# Editing a minibinder against 3-hydroxyanthranilate 3,4-dioxygenase

Our target was 3-hydroxyanthranilate 3,4-dioxygenase from Neosartorya fischeri: MLPPALNIPKWLEENSHLLQPPVNNYCVYHPSSPATAGYTVMIVGGPNARTDYHINTTPEFFYQYRGSMLLKTADTSVSPPVFQDIPIHEGSIFLLPANTPHCPVRFKDTVGVVMEQPRPKDAVDTMLWFCKKCGEVVWEKRFVCTDLGTQVKEVVEEFAADQEKRTCKACGTIAETRYQEGEIVQPPRFLE

The starting design was a minibinder of 64 residues: PRMLDRDEATKVFNQIKAQFKSPKDKKKLDKLFEEVLKEIDKEGEISLEEFLEAFSEVEFYNPV

Backbone model:
Amino acid sequence: MLPPALNIPKWLEENSHLLQPPVNNYCVYHPSSPATAGYTVMIVGGPNARTDYHINTTPEFFYQYRGSMLLKTADTSVSPPVFQDIPIHEGSIFLLPANTPHCPVRFKDTVGVVMEQPRPKDAVDTMLWFCKKCGEVVWEKRFVCTDLGTQVKEVVEEFAADQEKRTCKACGTIAETRYQEGEIVQPPRFLE
Amino acid sequence: PRMLDRDEATKVFNQIKAQFKSPKDKKKLDKLFEEVLKEIDKEGEISLEEFLEAFSEVEFYNPV
């Protein structure tokens, strides 16, 4: 017997506490379930203002159910990299192409939905940081993705603990793991 | 604001703890929850906001 459809407003009445720190993200359709065939569907809250960029070898689907987010992207096929910030307003969807470096910045009292397809076997994810001053890659780490949440945390903690890793080799600027208060301006709630 | 008694706080805590897979994180969450229970036993209840703040040093990381 198939489960009932998930109703986002009803789910939020009971579970919105999962959409803020410490959890901030809840997987409602888990990739390990036989029923999903490896698809991941998450309801995502905020705030989240980490500076790490991530490269997923598959596309990612974004939907803002409530409030806006800012999806920061980079094009590393050129040097220096070219950066593009993509506001995703309430009611908007966006499909991030595979292999696009991105950094999702999320804000308090917002609700997003993210869907990811199954990764190919032995897919390698990359995390990286860019120098705020010059745009060069400060540090990157690759891993075979087996448990994304745990592996992301380990990479961020490794970066945070090592000032040499955080030091831009080109200009000496020390990268931070979070944006400062007010540094990233939230897009307007609605598309105008 | 939503107020939690001991039973409600335990249910919410178990939901939070289930999101973390690392034994180190789970142990840290358990220690923080022991302190929260002391506060609930003293005051009778805790606000959801105060409850969640008690665990803020243990973060679930994701790239989305």

Let's begin with the site. The binder's first and third helices lay against the target's H17, Q20, P22, V23 and Y26. Its C-terminal tail ran past target R50 and a helix bearing V152, K153 and V156, and ended on the strand residues M42, V44 and V114.

All structures here were computed, and every change in binding is a prediction rather than a measurement. Each step edited the best design so far, which we'll call the parent.

## 1. Q15D+N62L

Q15D+N62L left predicted binding about the same, and the parent stayed. In the binder's first helix, aspartate kept glutamine's hydrogen bond to target H17. In the tail, leucine lost a hydrogen bond to target N25 but still rested against it, and its backbone still bonded to target R50. Most contacts survived, which may explain the tolerance.

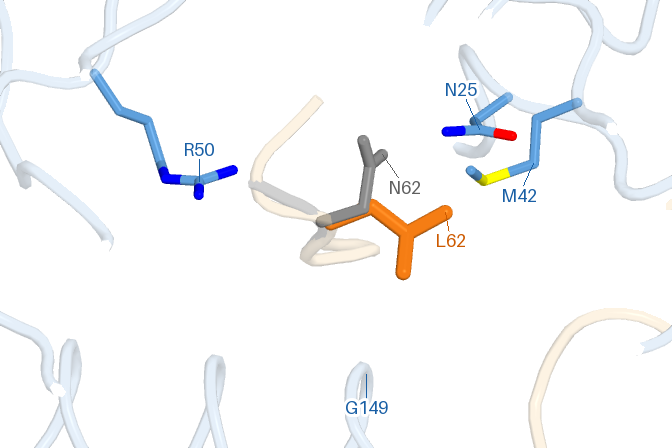
N62L is shown with the old side chain gray, the new one orange, and target N25, M42, R50 and G149 blue. Here and below, any dashes link polar atoms that lie close in one sampled model; a bond that most other predictions lack is treated as absent in the text.

## 2. Q19E

Q19E was predicted to improve binding, and it was carried forward. Both side chains at this first-helix position lay against target V23 and Y26. Glutamate adds a negative charge with almost the same shape, so electrostatics may have contributed, but the contacts don't explain the gain.

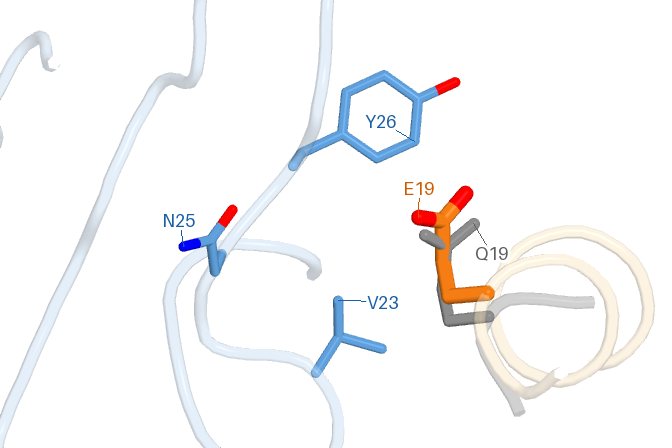
Q19E appears beside target V23, N25 and Y26.

## 3. I16E

With I16E, predicted affinity fell sharply, and the edit was dropped. Isoleucine in the first helix had sat against target V23; with glutamate, the binder could not be placed reliably. A plausible reason is the cost of taking a charge out of water to face a nonpolar neighbor.

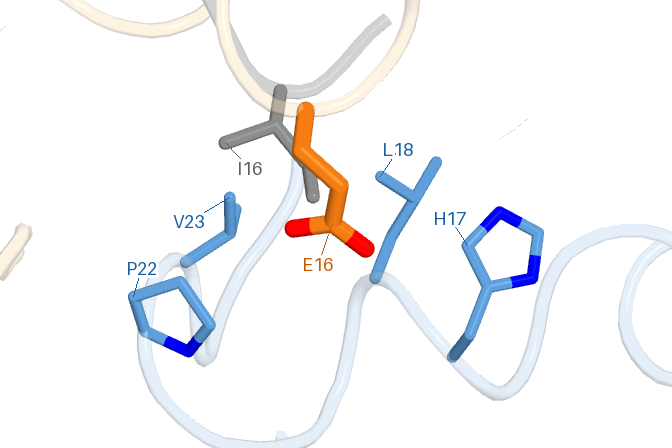
The I16E site is shown with target H17, L18, P22 and V23.

## 4. I16F

I16F was expected to hurt binding, so isoleucine stayed. The ring kept the contact with target V23 and also reached H17, L18 and P22. Notice that touching more residues did not make a better design; perhaps the ring was too bulky to settle comfortably there.

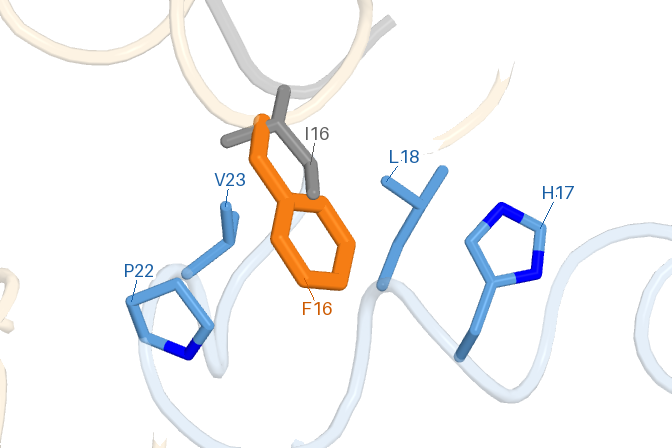
I16F is seen among target H17, L18, P22 and V23.

## 5. V12I+F60L

V12I+F60L was predicted to strengthen binding and gave us a new parent. In the first helix, valine had only grazed target H17, while the longer isoleucine packed against it. In the tail, leucine preserved the backbone hydrogen bond to target P22 and the contact with V23, though it no longer met N25. Either edit could have supplied the gain.

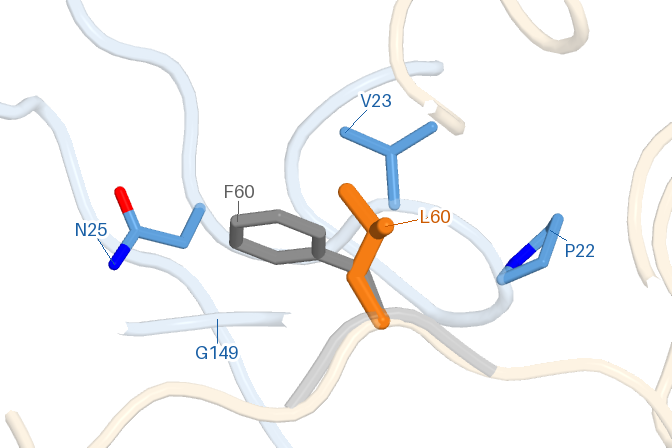
F60L is shown with target P22, V23, N25 and G149.

## 6. L52D+L60E

L52D+L60E was far inferior by the score and was discarded. Aspartate in the third helix stayed against target Q20 and added a hydrogen bond to it. The tail glutamate touched target P22 and N24 and bonded through its backbone to R50, but lost the backbone bond to P22 and the packing on V23. Binder L48 also left target H17, and binder E59 lost its bond to target K153. Trading both leucines for charges probably disturbed the wider fit.

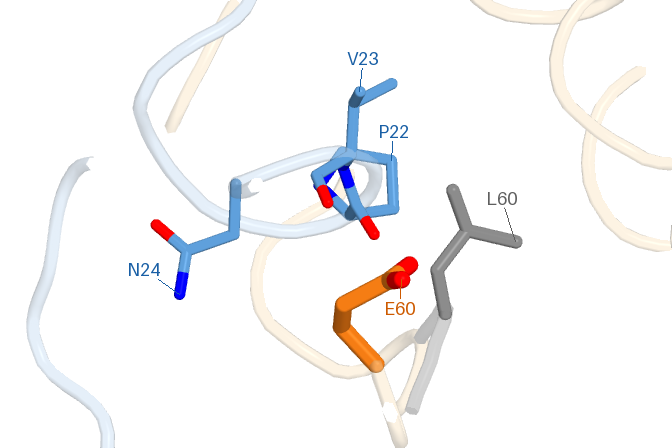
L60E appears with target P22, V23 and N24.

## 7. F55L

Predicted affinity rose with F55L, and the edit joined the parent. Leucine in the third helix lay on target P22, as phenylalanine had. What changed was elsewhere: binder Q15 gained a hydrogen bond to target N15 and contact with L18, while binder S56 reached target P21. The smaller side chain may have let both helices settle closer.

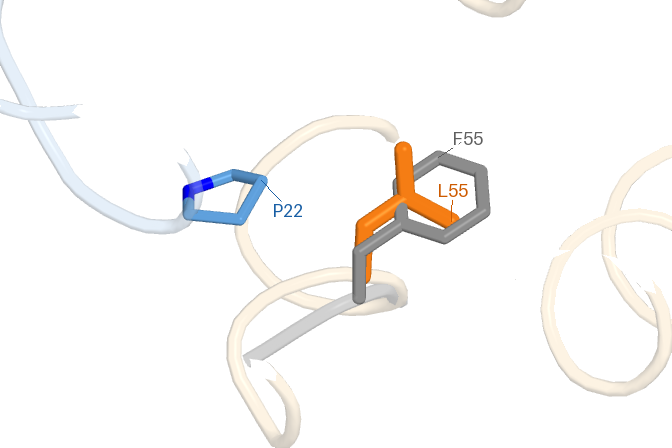
F55L is shown next to target P22.

## 8. Q15L

Q15L was predicted to weaken binding and was not kept. Glutamine had hydrogen-bonded to target N15 and H17 and leaned on L18, whereas leucine found no stable partner. Some tail contacts shifted too. Recall that aspartate here kept a hydrogen bond and was tolerated in step 1, within a pair. This position seems to prefer a polar group.

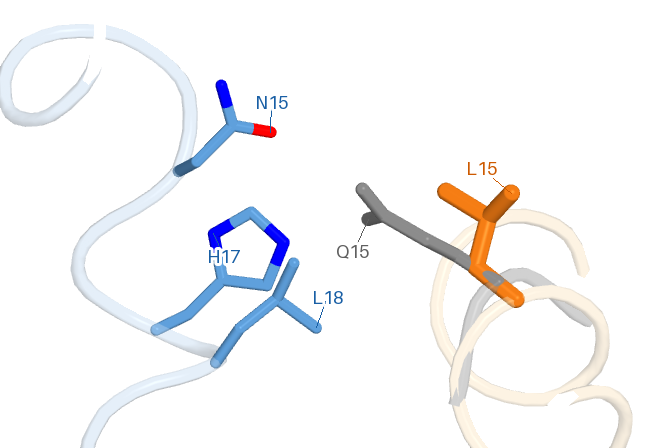
Q15L is seen with target N15, H17 and L18.

## 9. V64Y

V64Y made no clear difference to predicted affinity, so valine remained. At the tip of the tail, tyrosine retained the contacts with target M42, V44 and V114 and the backbone bond to R106, and also reached E116. There was apparently room for a ring, but little reward for it.

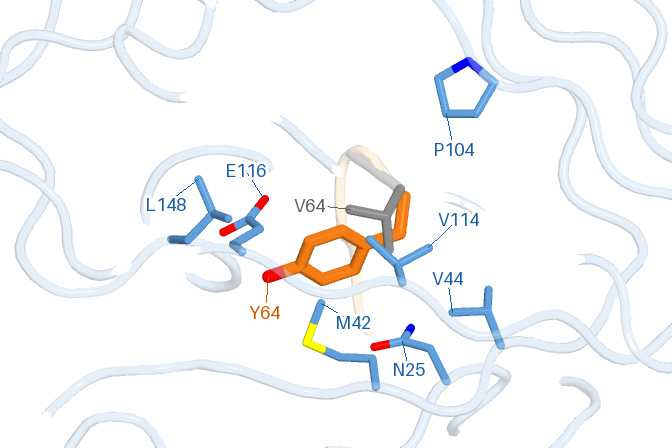
V64Y is shown among target residues including M42, V44, V114 and E116.

## 10. I16P+L48I

I16P+L48I was predicted to impair binding severely, and the parent stood. Binder I16 had rested on target P22 and V23, and binder L48, in the third helix, on target H17. The variant had no dependable bound position. Proline lacks the backbone hydrogen a helix needs and may have distorted the first helix, although we can't separate the two edits.

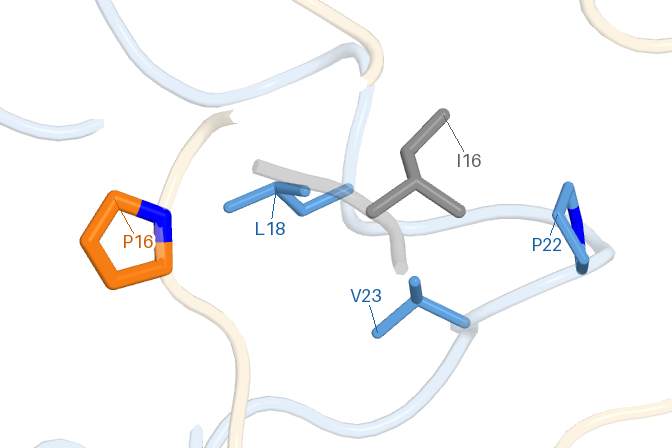
I16P is laid onto the parent's pose beside target L18, P22 and V23.

## 11. E19N+L52N

E19N+L52N brought a large fall in predicted affinity, and neither edit was retained. Binder N19 still met target V23 and Y26. Binder N52 kept target Q20 but lost H17, and binder P63 left target V152 while gaining a backbone bond to H102. The lost charge at 19 or the lost nonpolar surface at 52 could each have mattered.

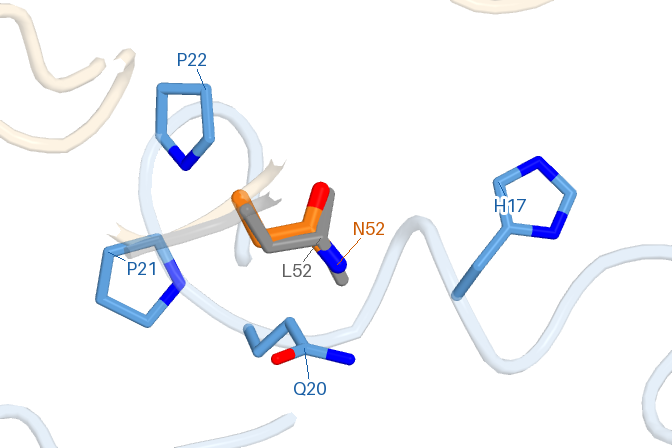
L52N appears with target H17, Q20, P21 and P22.

## 12. L48F

L48F was expected to hurt binding badly, and leucine stayed. Both side chains lay against target H17, but with phenylalanine, binder I16 lost touch with target P22. The larger ring may have nudged the helices out of place, though that modest contact change hardly explains so large a loss.

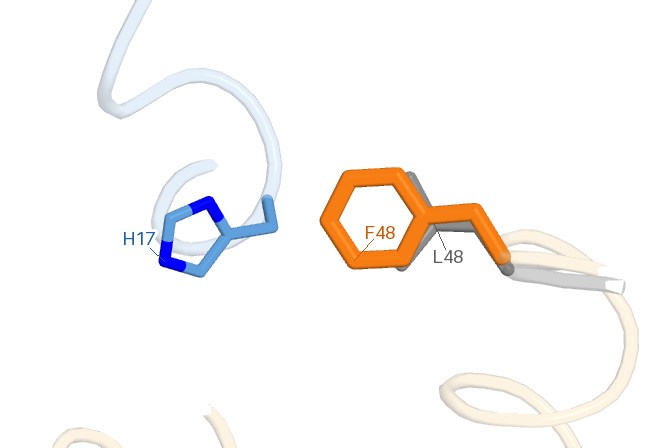
L48F is shown beside target H17.

## 13. Y61D

Y61D was predicted to weaken binding greatly and was set aside. This tail tyrosine had spread across target R50, V152, K153 and V156. Aspartate kept R50 and K153 and formed a salt bridge with R50, but reached neither valine. The charge pair apparently could not replace the ring's broad nonpolar contact.

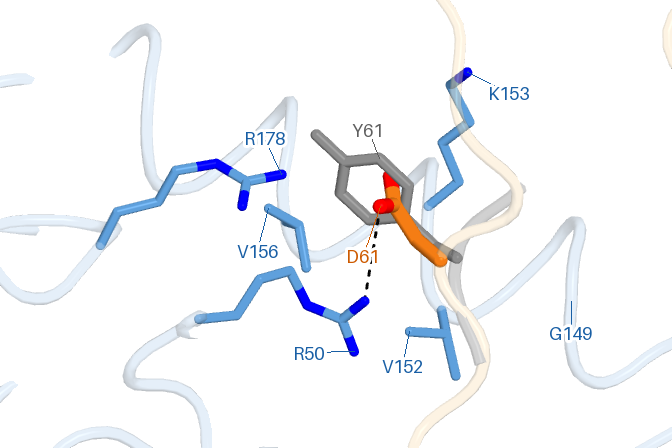
Y61D is seen with target residues including R50, V152, K153 and V156.

## 14. I16Y+P63K

By the score, I16Y+P63K was far inferior, so the parent held. Tyrosine added contacts with target H17 and L18, including a hydrogen bond to the H17 backbone. Lysine in the tail kept target H54 and L148, lost V152, and formed salt bridges with target E60 and E116, but came near the positive R119. Meanwhile binder F20 lost target P22, and binder L52 lost target H17 and Q20. Bulk at 16, charge repulsion and the loss of proline's rigidity are all possible causes.

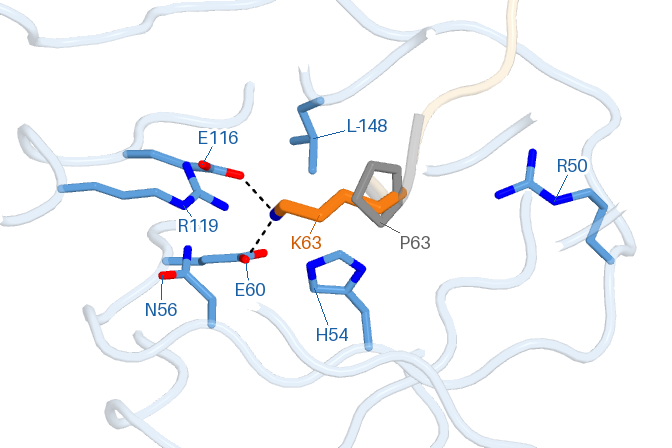
P63K is shown among target residues including H54, E60, E116, R119 and L148.

## 15. Y61E

Predicted affinity fell steeply with Y61E, and tyrosine was retained. Like aspartate, glutamate made a salt bridge with target R50 and lost V152 and V156; binder I16 also slipped off target P22. Two acids of different length fared alike, which supports the idea that the ring's packing mattered.

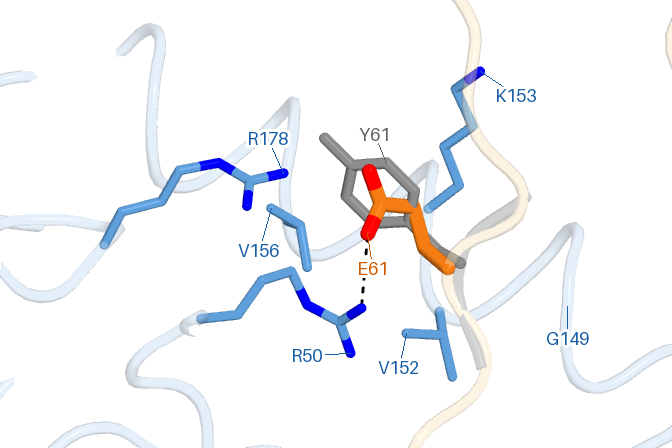
Y61E appears with target residues including R50, V152, K153 and V156.

## 16. I16L+E19D

I16L+E19D was predicted to impair binding heavily and went no further. Leucine kept target V23 but lost P22, and the shorter aspartate scarcely reached V23 and Y26. Binder Q15 lost target N15 and L18, and binder S56 lost target P21, while the tail gained contacts with target P22 and N24. Both edits preserved chemical character, so shape and reach probably counted along this helix.

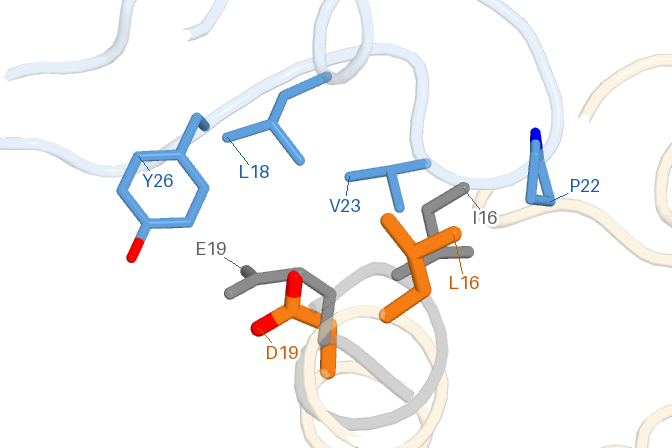
I16L+E19D is shown with target L18, P22, V23 and Y26.

## 17. V58Q

V58Q was expected to hurt binding and was not adopted. Valine, near the base of the tail, had only brushed target P22 and K153. Glutamine hydrogen-bonded to K153, but the backbone bond between binder E59 and that lysine disappeared. The exchange may have been a poor one because a flexible side chain costs more to hold still.

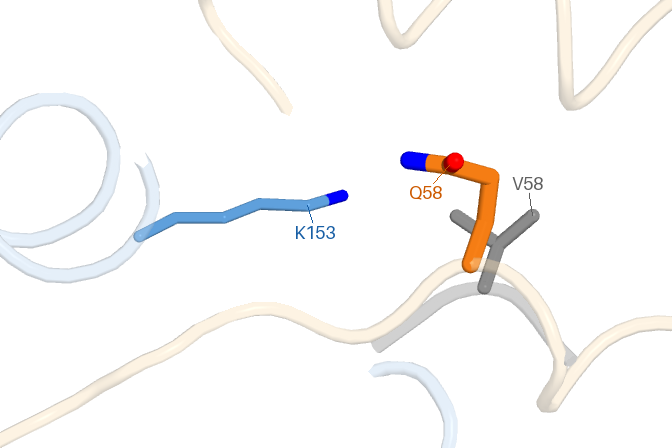
V58Q is seen beside target K153.

## The resulting design and what the target favored

The best design carried V12I+Q19E+F55L+F60L and was predicted to bind far better than the start, with a confidently modelled interface.

Here is its sequence: PRMLDRDEATKIFNQIKAEFKSPKDKKKLDKLFEEVLKEIDKEGEISLEEFLEALSEVELYNPV

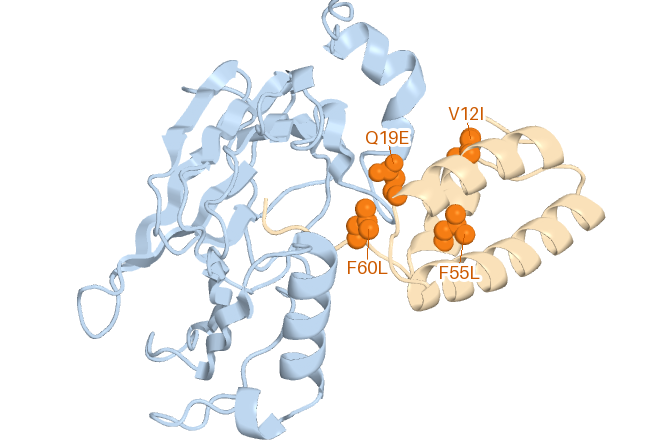
The final complex is shown with the target pale blue, the binder pale orange, and side chains that differ from the start as orange spheres.

So what did this target want? Against target H17 through V23, the predictions favored medium-sized nonpolar side chains: isoleucine at binder 16 and leucine at 48 and 55, with binder I12, L52 and L60 supported only by paired edits. Beside these, they favored a hydrogen-bonding residue at 15 and glutamate at 19.

In the tail, the favored design kept binder L60's backbone bond to target P22, binder Y61 across target V152 and V156, and binder P63 against target H54, L148 and V152. Position 64 accepted valine or tyrosine. Binder K21, D25 and E59 formed salt bridges with target D147, K153 and R178, respectively, though no edit tested them.

The predictions argued against acids at binder 16 and 61, phenylalanine at 16, 48 and 55, and new polar contacts that came at the cost of existing packing or backbone hydrogen bonds.